The starting design is a 66-residue minibinder that rests its second and third helices against the eukaryotic large ribosomal subunit protein eL31. Every structure and binding effect described here is computed, not measured.

Target sequence: MTKTKGEKINKSAINEVVTRECTIHLAKRVHNIGFKKRAPRAIKEIRKFAEREMGTTDVRIDTRLNKHIWSKGIRSTPFRIRVRLARRRNDDEDSPNKLYTYVTYVPVSTFKNLQTENVESSDD

Starting binder: QTEAEKIFEEILKAVDNPDAKEAIRVSYESSRYAYETEEGIKEFTELAKKIIKMYEEEEKEEEENQ

Co-folded model of the target and the binder:
């Protein structure tokens, strides 16, 4: 009767705090977008990626990542970007969202052989 | 309404270019929680000024290439 309780808790425990590093292939996500709209679309696509990957609708992008997207101008977005996705508990008990995802920029010199990986949570 | 929200709305009213408006809105909303401090407001204002300038430069280049 309770054999699946641990499994249900894991599935229903989307409130689990976890941190992942991922590479987002921005170039293919802004493909066919007019040059004047690419930088803001890149930001929207990062939000969509984080929402899909971490399962929260509350996505907060760090200001350094925001600035990085604009650093190459309107037309030129990075081809790929390494991000850290941290799902955290929302401290505001009045919030309708118990969890949010914080997205930070991870500067890298190469994207070769970088895969999605879970990283140590700073939650402890 | 927060102070940051008031400043954001005032900036949007001052901008005529719809692409610039959208860019500023997307940038504000994506990092909104960081902009709710005095320092965050300054940071957003600086970012908004850069975005406005970029779209103004883009418009000038289009006119010169005609």
């Amino acid at each position: 009767m309770t054999k699946t309780k641990g499994e249900k808790i894991n599935k229903s425990a989307i409130n689990e705090v976890v941190t992942r590093e991922c590479t987002i292939h921005l170039a293919k996500r802004v493909h066919n977008i007019g040059f004047k709209k690419r930088a803001p679309r890149a930001i929207k696509e990062i939000r969509k990626f984080a929402e899909r990957e971490m399962g929260t609708t509350d996505v907060r992008i760090d200001t350094r990542l925001n600035k990085h997207i604009w650093s190459k101008g309107i037309r030129s977005t990075p081809f790929r970007i390494r991000v850290r996705l941290a799902r955290r508990r929302n401290d505001d008990e009045d919030s309708p969202n118990k969890l949010y995802t914080y997205v930070t920029y991870v500067p890298v010199s190469t994207f070769k052989n970088l895969q999605t990986e879970n990283v140590e949570s700073s939650d402890d | 309404q927060t102070e940051a929200e008031k400043i954001f709305e005032e900036i949007l009213k001052a901008v005529d270019n719809p692409d610039a408006k959208e860019a500023i809105r997307v940038s504000y909303e994506s990092s909104r929680y960081a902009y709710e401090t005095e320092e965050g407001i300054k940071e957003f204002t600086e970012l908004a000024k850069k975005i406005i300038k970029m779209y103004e430069e883009e418009e000038k280049e289009e006119e010169e290439n005609q």

The binder's second helix runs from target Pro40 and Lys44 to the strand carrying target Ile61, while its third covers target Trp70 and the following loop. Each variant is compared with the parent sequence, the best design so far, and its mutations are carried forward only where stated.

## Positions 26 and 30

Q: Binder Val26 touches target Pro40, Ile43 and Lys44, and binder Ser30 hydrogen-bonds to target Ile61 and Asn66. Do alanine in place of Val26 and threonine in place of Ser30 strengthen or weaken the complex?

A: They are predicted to weaken it. Threonine keeps those bonds and adds target Ile43 and Arg47, but alanine reaches only Lys44. The lost nonpolar contact may outweigh the gain.

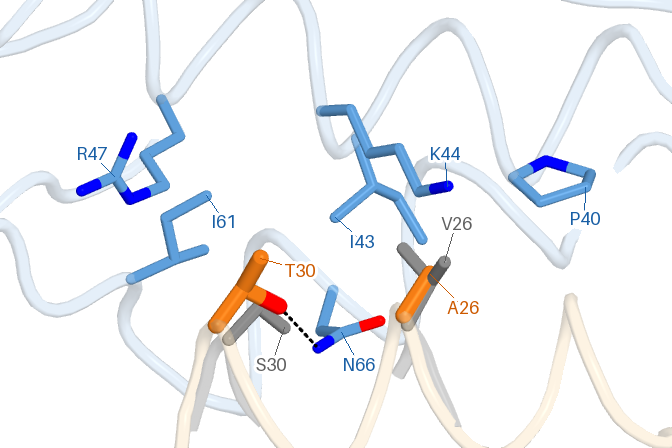
Ala26 and Thr30 near target Pro40, Lys44 and Ile61, with old side chains gray, new ones orange and target residues blue. Throughout, dashed lines are the polar contacts of just the one model drawn; the description keeps to bonds found in a majority of the models.

## Positions 26 and 31

Q: Binder Ser31 hydrogen-bonds to the target's Ile61 backbone and Asn66. How would binding shift with phenylalanine in place of Ser31 and, beside target Pro40, tryptophan in place of Val26?

A: It would likely weaken greatly. Tryptophan touches only target Lys44, phenylalanine offers contact without hydrogen bonds, and binder Ser27 and Ser30 lose bonds to Asn66. The rings may be too bulky.

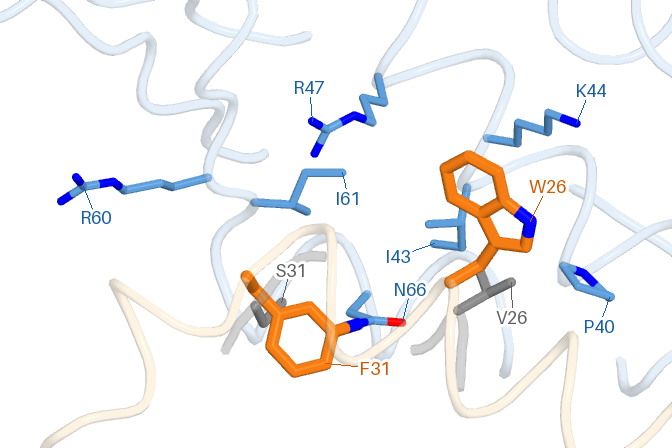
Trp26 and Phe31 near target Lys44, Ile61 and Asn66.

## Positions 35 and 51

Q: Binder Tyr35 rests on target Thr63, and binder Ile51 on target Trp70. What is expected of valine in place of each?

A: Probably diminished binding. Val51 still meets Trp70, but Val35 has no stable contact, and binder Glu43 loses its hydrogen bond to Thr63. Loosening around Thr63 may contribute.

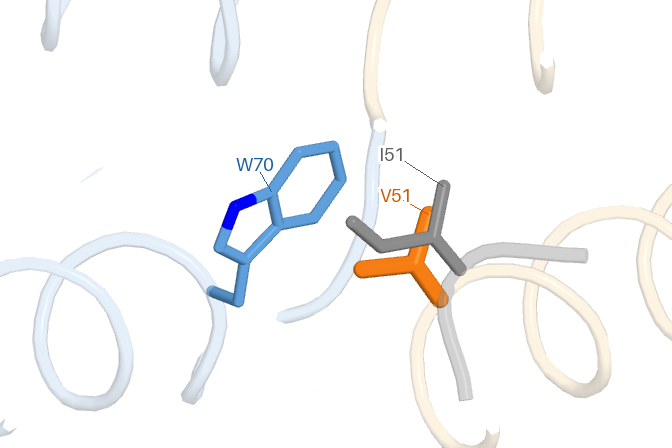
Val51 beside target Trp70.

## Positions 26 and 51

Q: Does the complex strengthen or weaken with tyrosine in place of Val26, which touches target Pro40, and tryptophan in place of Ile51, which touches target Trp70?

A: It is predicted to weaken sharply. No reliable bound arrangement emerges, so crowding by the large rings is only a guess.

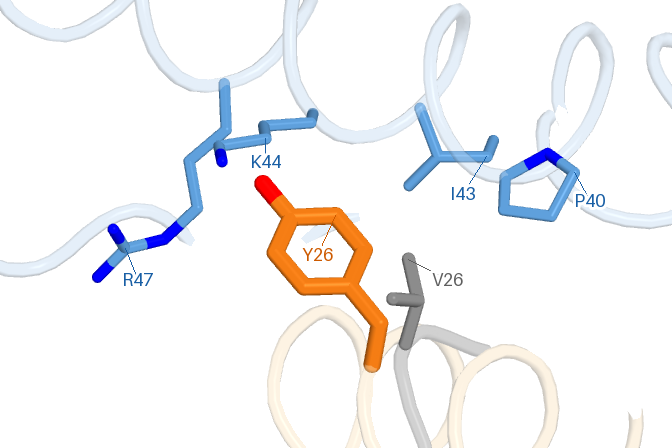
Tyr26 with target Pro40, Ile43 and Lys44.

## Positions 51 and 58

Q: Binder Glu58 forms a salt bridge with target Arg75. How would binding shift with arginine in place of Glu58 and, against target Trp70, valine in place of Ile51?

A: It would likely weaken. Valine retains contact with Trp70, while arginine puts positive charge beside Arg75, plausibly turning attraction into repulsion.

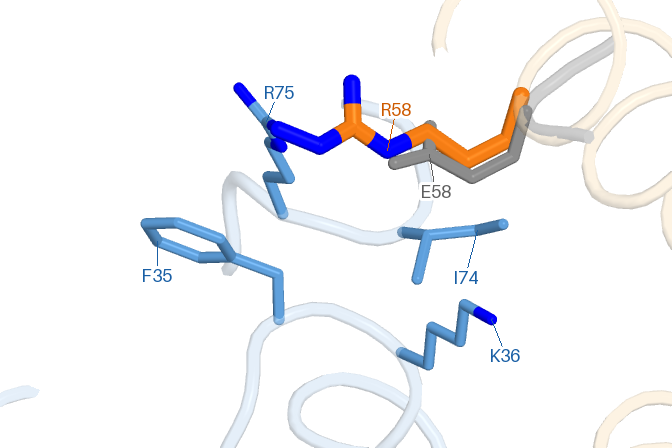
Arg58 near target Lys36, Ile74 and Arg75.

## Positions 26 and 55

Q: Binder Tyr55 hydrogen-bonds to the target's Lys36 backbone and touches its Trp70 and Ile74. What is expected of phenylalanine in place of Tyr55 and, against target Ile43, isoleucine in place of Val26?

A: Probably diminished binding. Isoleucine preserves valine's contacts, but phenylalanine keeps only Ile74. Losing tyrosine's hydroxyl, and the hydrogen bond with it, is a plausible cause.

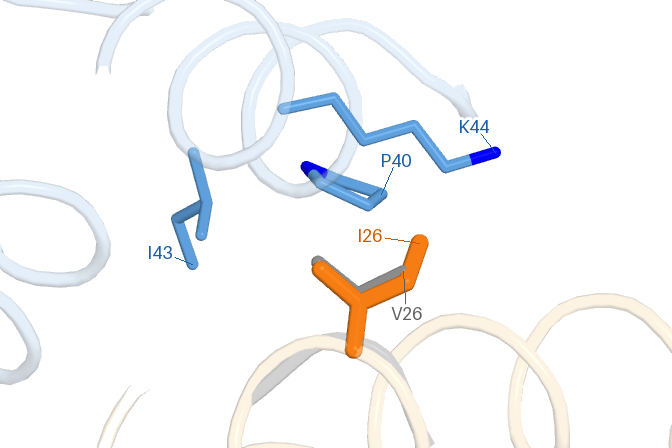
Ile26 against target Pro40, Ile43 and Lys44.

## Positions 30 and 33

Q: Binder Ser30 bonds to target Ile61 and Asn66, and binder Tyr33 leans on target Arg60. Do aspartate in place of Ser30 and histidine in place of Tyr33 strengthen or weaken the complex?

A: Neither, by prediction. Aspartate trades the Asn66 bond for a salt bridge with target Arg47, histidine adds target Tyr102, and binder Ala23 leaves target Pro40. Gains and losses may cancel.

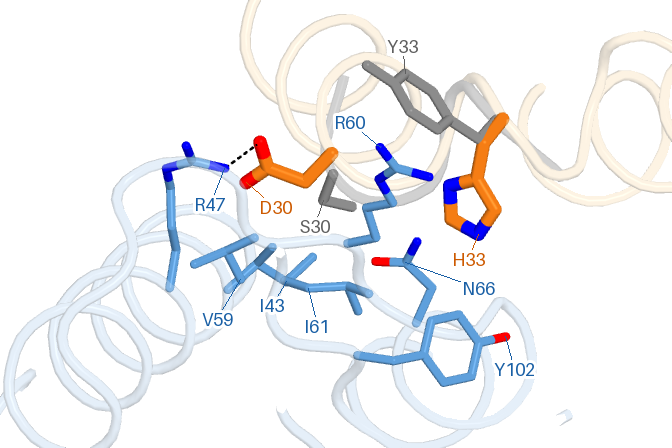
Asp30 and His33 near target Arg47, Arg60 and Tyr102.

## Positions 43 and 58

Q: Binder Glu43 bonds to target Thr63 and pairs with target Lys67. How would binding shift with leucine in place of Glu43 and aspartate in place of Glu58, the partner of target Arg75?

A: It would probably stay about the same. Leucine only grazes Thr63, but aspartate keeps the Arg75 bridge and touches target Ile74. Binder Glu62 also pairs with Arg75, perhaps compensating.

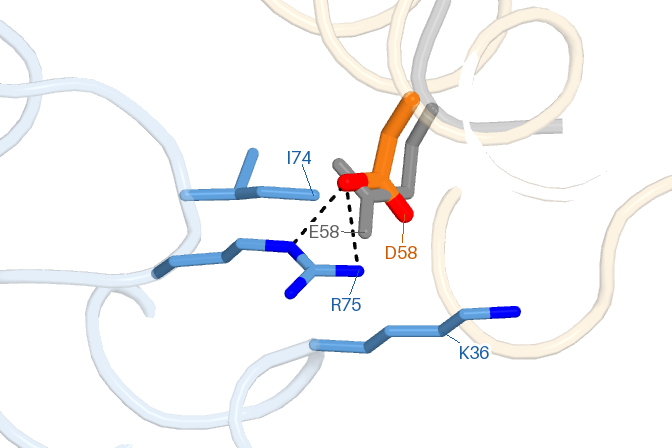
Asp58 near target Ile74 and Arg75.

## Positions 26 and 55

Q: Binder Val26 and Tyr55 cover nonpolar surface at target Pro40 and Trp70, respectively. What is expected of asparagine in place of Val26 and glutamine in place of Tyr55?

A: Probably much poorer binding. The binder cannot be placed with confidence, leaving no contacts to interpret, though polar amides presumably suit these greasy patches badly.

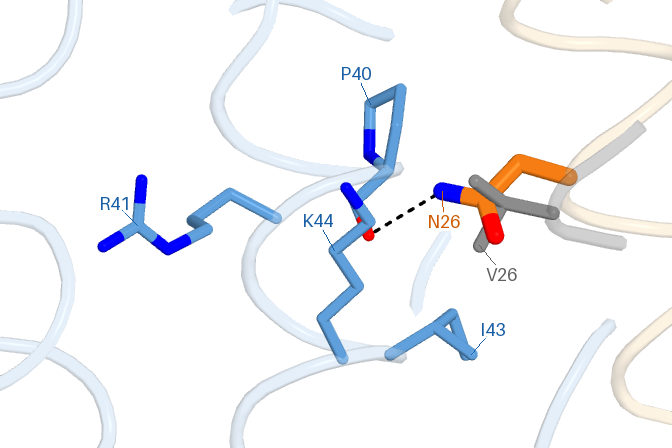
Asn26 with target Pro40, Ile43 and Lys44.

## Positions 54 and 55

Q: Binder Met54 lies over target Trp70, Gly73 and Ile74, and binder Tyr55 bonds to target Lys36. Do alanine in place of Met54 and phenylalanine in place of Tyr55 strengthen or weaken the complex?

A: They weaken the modelled complex. Alanine reaches only Ile74, and phenylalanine keeps the ring's contacts without the hydrogen bond. Either loss could matter.

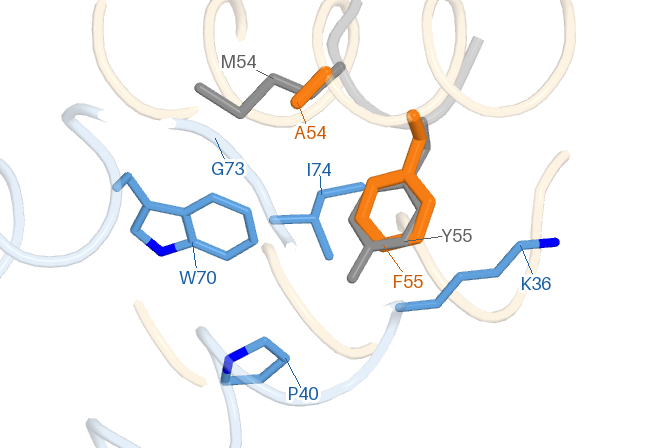
Ala54 and Phe55 near target Lys36, Trp70 and Ile74.

## Positions 26 and 55

Q: How would binding shift with leucine in place of Val26, which contacts target Pro40, Ile43 and Lys44, and phenylalanine in place of Tyr55, which bonds to target Lys36?

A: It would likely weaken. Leucine misses Ile43, and phenylalanine touches only target Ile74. The missing hydroxyl is again a suspect, though it is never removed alone.

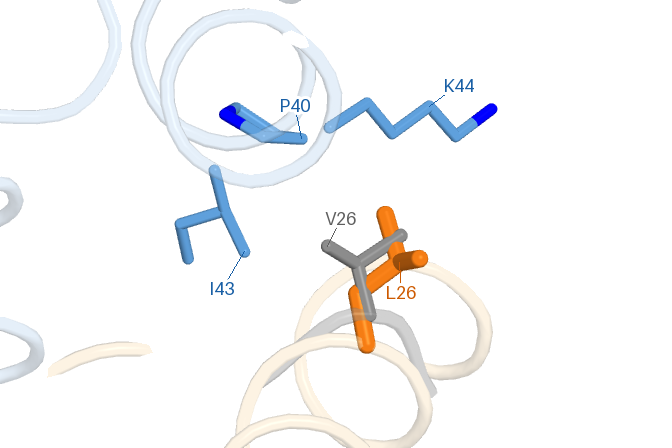
Leu26 near target Pro40, Ile43 and Lys44.

## Positions 19 and 31

Q: Binder Asp19 grazes target Lys36 and Lys37, and binder Ser31 bonds to target Ile61 and Asn66. What is expected of glutamate in place of Asp19 and glutamine in place of Ser31?

A: Probably diminished binding, despite glutamate's salt bridge with Lys36. Glutamine swaps the Ile61 bond for one to target Thr63, where binder Tyr35 loses contact and Glu43 a hydrogen bond. The longer side chain may displace its neighbours.

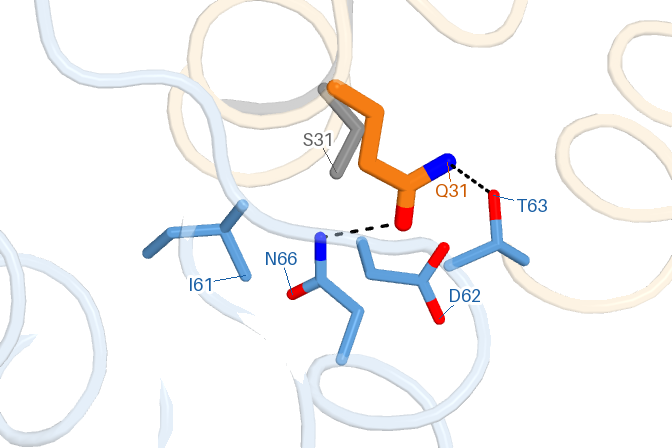
Gln31 near target Ile61, Thr63 and Asn66.

## Positions 30 and 54

Q: Binder Ser30 bonds to target Ile61 and Asn66, and binder Met54 covers target Trp70, Gly73 and Ile74. Do alanine in place of Ser30 and leucine in place of Met54 strengthen or weaken the complex?

A: They are predicted to strengthen it, and both enter the parent sequence. Alanine keeps the backbone bond to Ile61 but loses Asn66, while leucine matches methionine's contacts. The contacts do not explain the gain, though alanine's preference for helices might help.

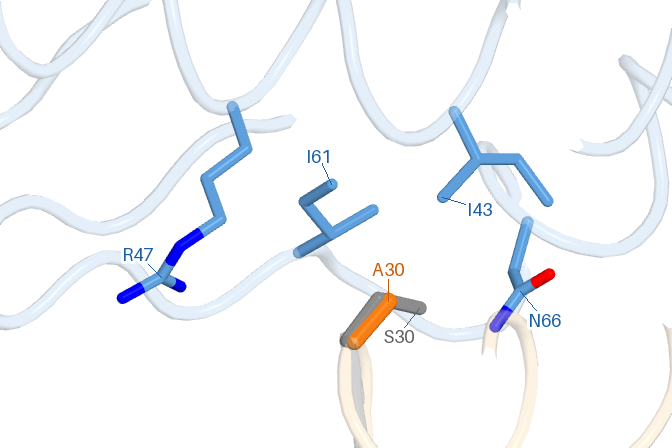
Ala30 near target Ile61 and Asn66.

## Positions 27 and 31

Q: Binder Ser27 hydrogen-bonds to target Asn66 and Trp70, and binder Ser31 to target Ile61 and Asn66. How would binding shift with leucine in place of Ser27 and tryptophan in place of Ser31?

A: It would likely weaken greatly. Leucine touches Asn66 and tryptophan bonds to target Thr63, but the serines' bonds disappear. This stretch of helix probably sits too close to the target for such bulk.

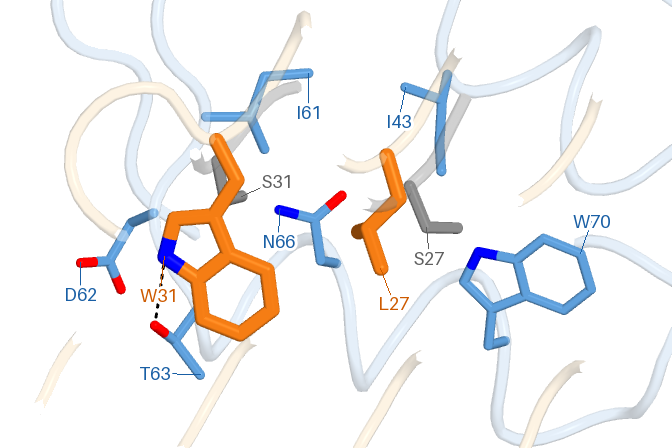
Leu27 and Trp31 near target Thr63, Asn66 and Trp70.

## Positions 19 and 33

Q: Binder Asp19 scarcely reaches target Lys36 and Lys37, and binder Tyr33 rests on target Arg60. What is expected of tyrosine in place of Asp19 and glutamate in place of Tyr33?

A: Probably improved binding, so both join the parent sequence. Tyrosine lies against both lysines, and glutamate keeps Arg60, although near the target's negative Asp58. Added ring contact, attraction to Arg60, or both may outweigh that repulsion.

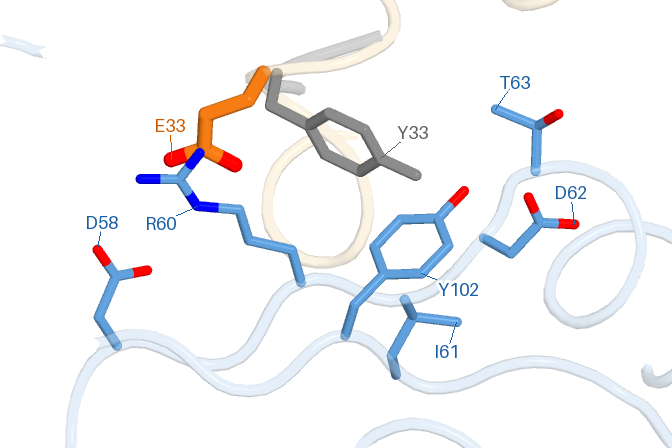
Glu33 near target Asp58 and Arg60.

## Positions 27 and 61

Q: Binder Ser27 bonds to target Asn66 and Trp70, and binder Glu61 brushes target Arg75. Do tyrosine in place of Ser27 and glutamine in place of Glu61 strengthen or weaken the complex?

A: They are predicted to weaken it severely. Tyrosine meets Asn66 without hydrogen bonding, glutamine has no lasting contact, and binder Lys50 and Leu54 leave Trp70. Bulk at position 27 again seems the likelier cause.

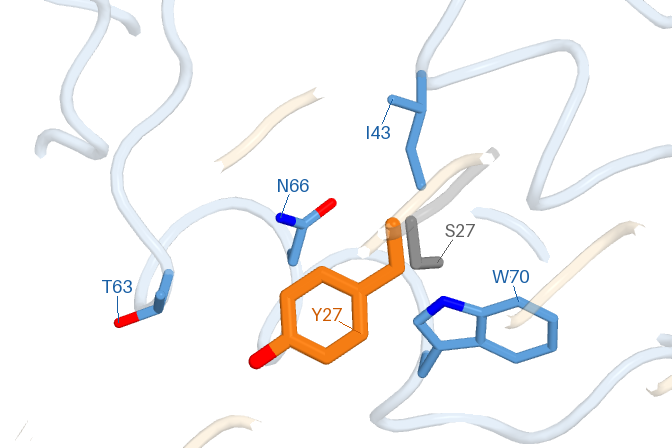
Tyr27 near target Asn66 and Trp70.

## Positions 23 and 36

Q: Binder Ala23 touches target Pro40 and Trp70, while binder Glu36 has no regular target partner. How would binding shift with leucine in place of Ala23 and glutamine in place of Glu36?

A: It would probably strengthen, and both mutations are kept. Leucine adds target Ala39, glutamine stays unengaged, and binder Ser27 moves a hydrogen bond from Trp70 to target Asn66. Fuller nonpolar packing is a plausible reason, though leucine is not tried alone.

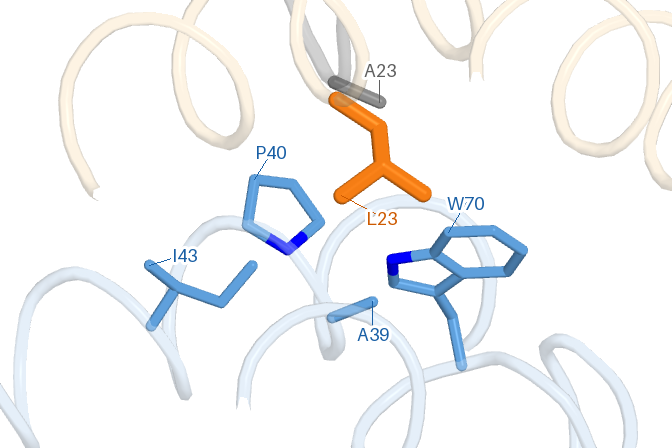
Leu23 among target Ala39, Pro40 and Trp70.

## What the target favors

The best design carries Tyr19, Leu23, Ala30, Glu33, Gln36 and Leu54. It is predicted to bind far better than the start, with a confidently modelled interface.

Final binder: QTEAEKIFEEILKAVDNPYAKELIRVSYEASREAYQTEEGIKEFTELAKKIIKLYEEEEKEEEENQ

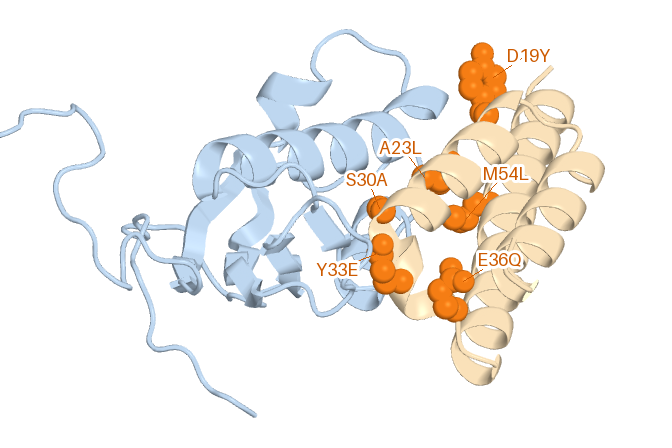
The final complex, with the target pale blue, the binder pale orange and mutated side chains as orange spheres.

Because mutations come in pairs, preferences at single positions are inferences. The predictions favor nonpolar cover from target Pro40 to Trp70, supplied by binder Leu23, Val26, Ile51 and Leu54, with Tyr55 bonding to the target's Lys36 backbone. Near target Ile61 and Asn66, they favor small binder residues: alanine at 30 and hydrogen-bonding serines at 27 and 31. At the rim, they favor binder Tyr19 against the target's lysines, and binder glutamates at 22, 33, 43, 58 and 62 facing positive charges, although leucine at 43 with aspartate at 58 is tolerated.

In the binder, the predictions argue against bulk at 27 or 31, replacing Val26, trimming Tyr35 or the side chains over target Trp70, removing the Tyr55 hydroxyl, and placing positive charge beside target Arg75.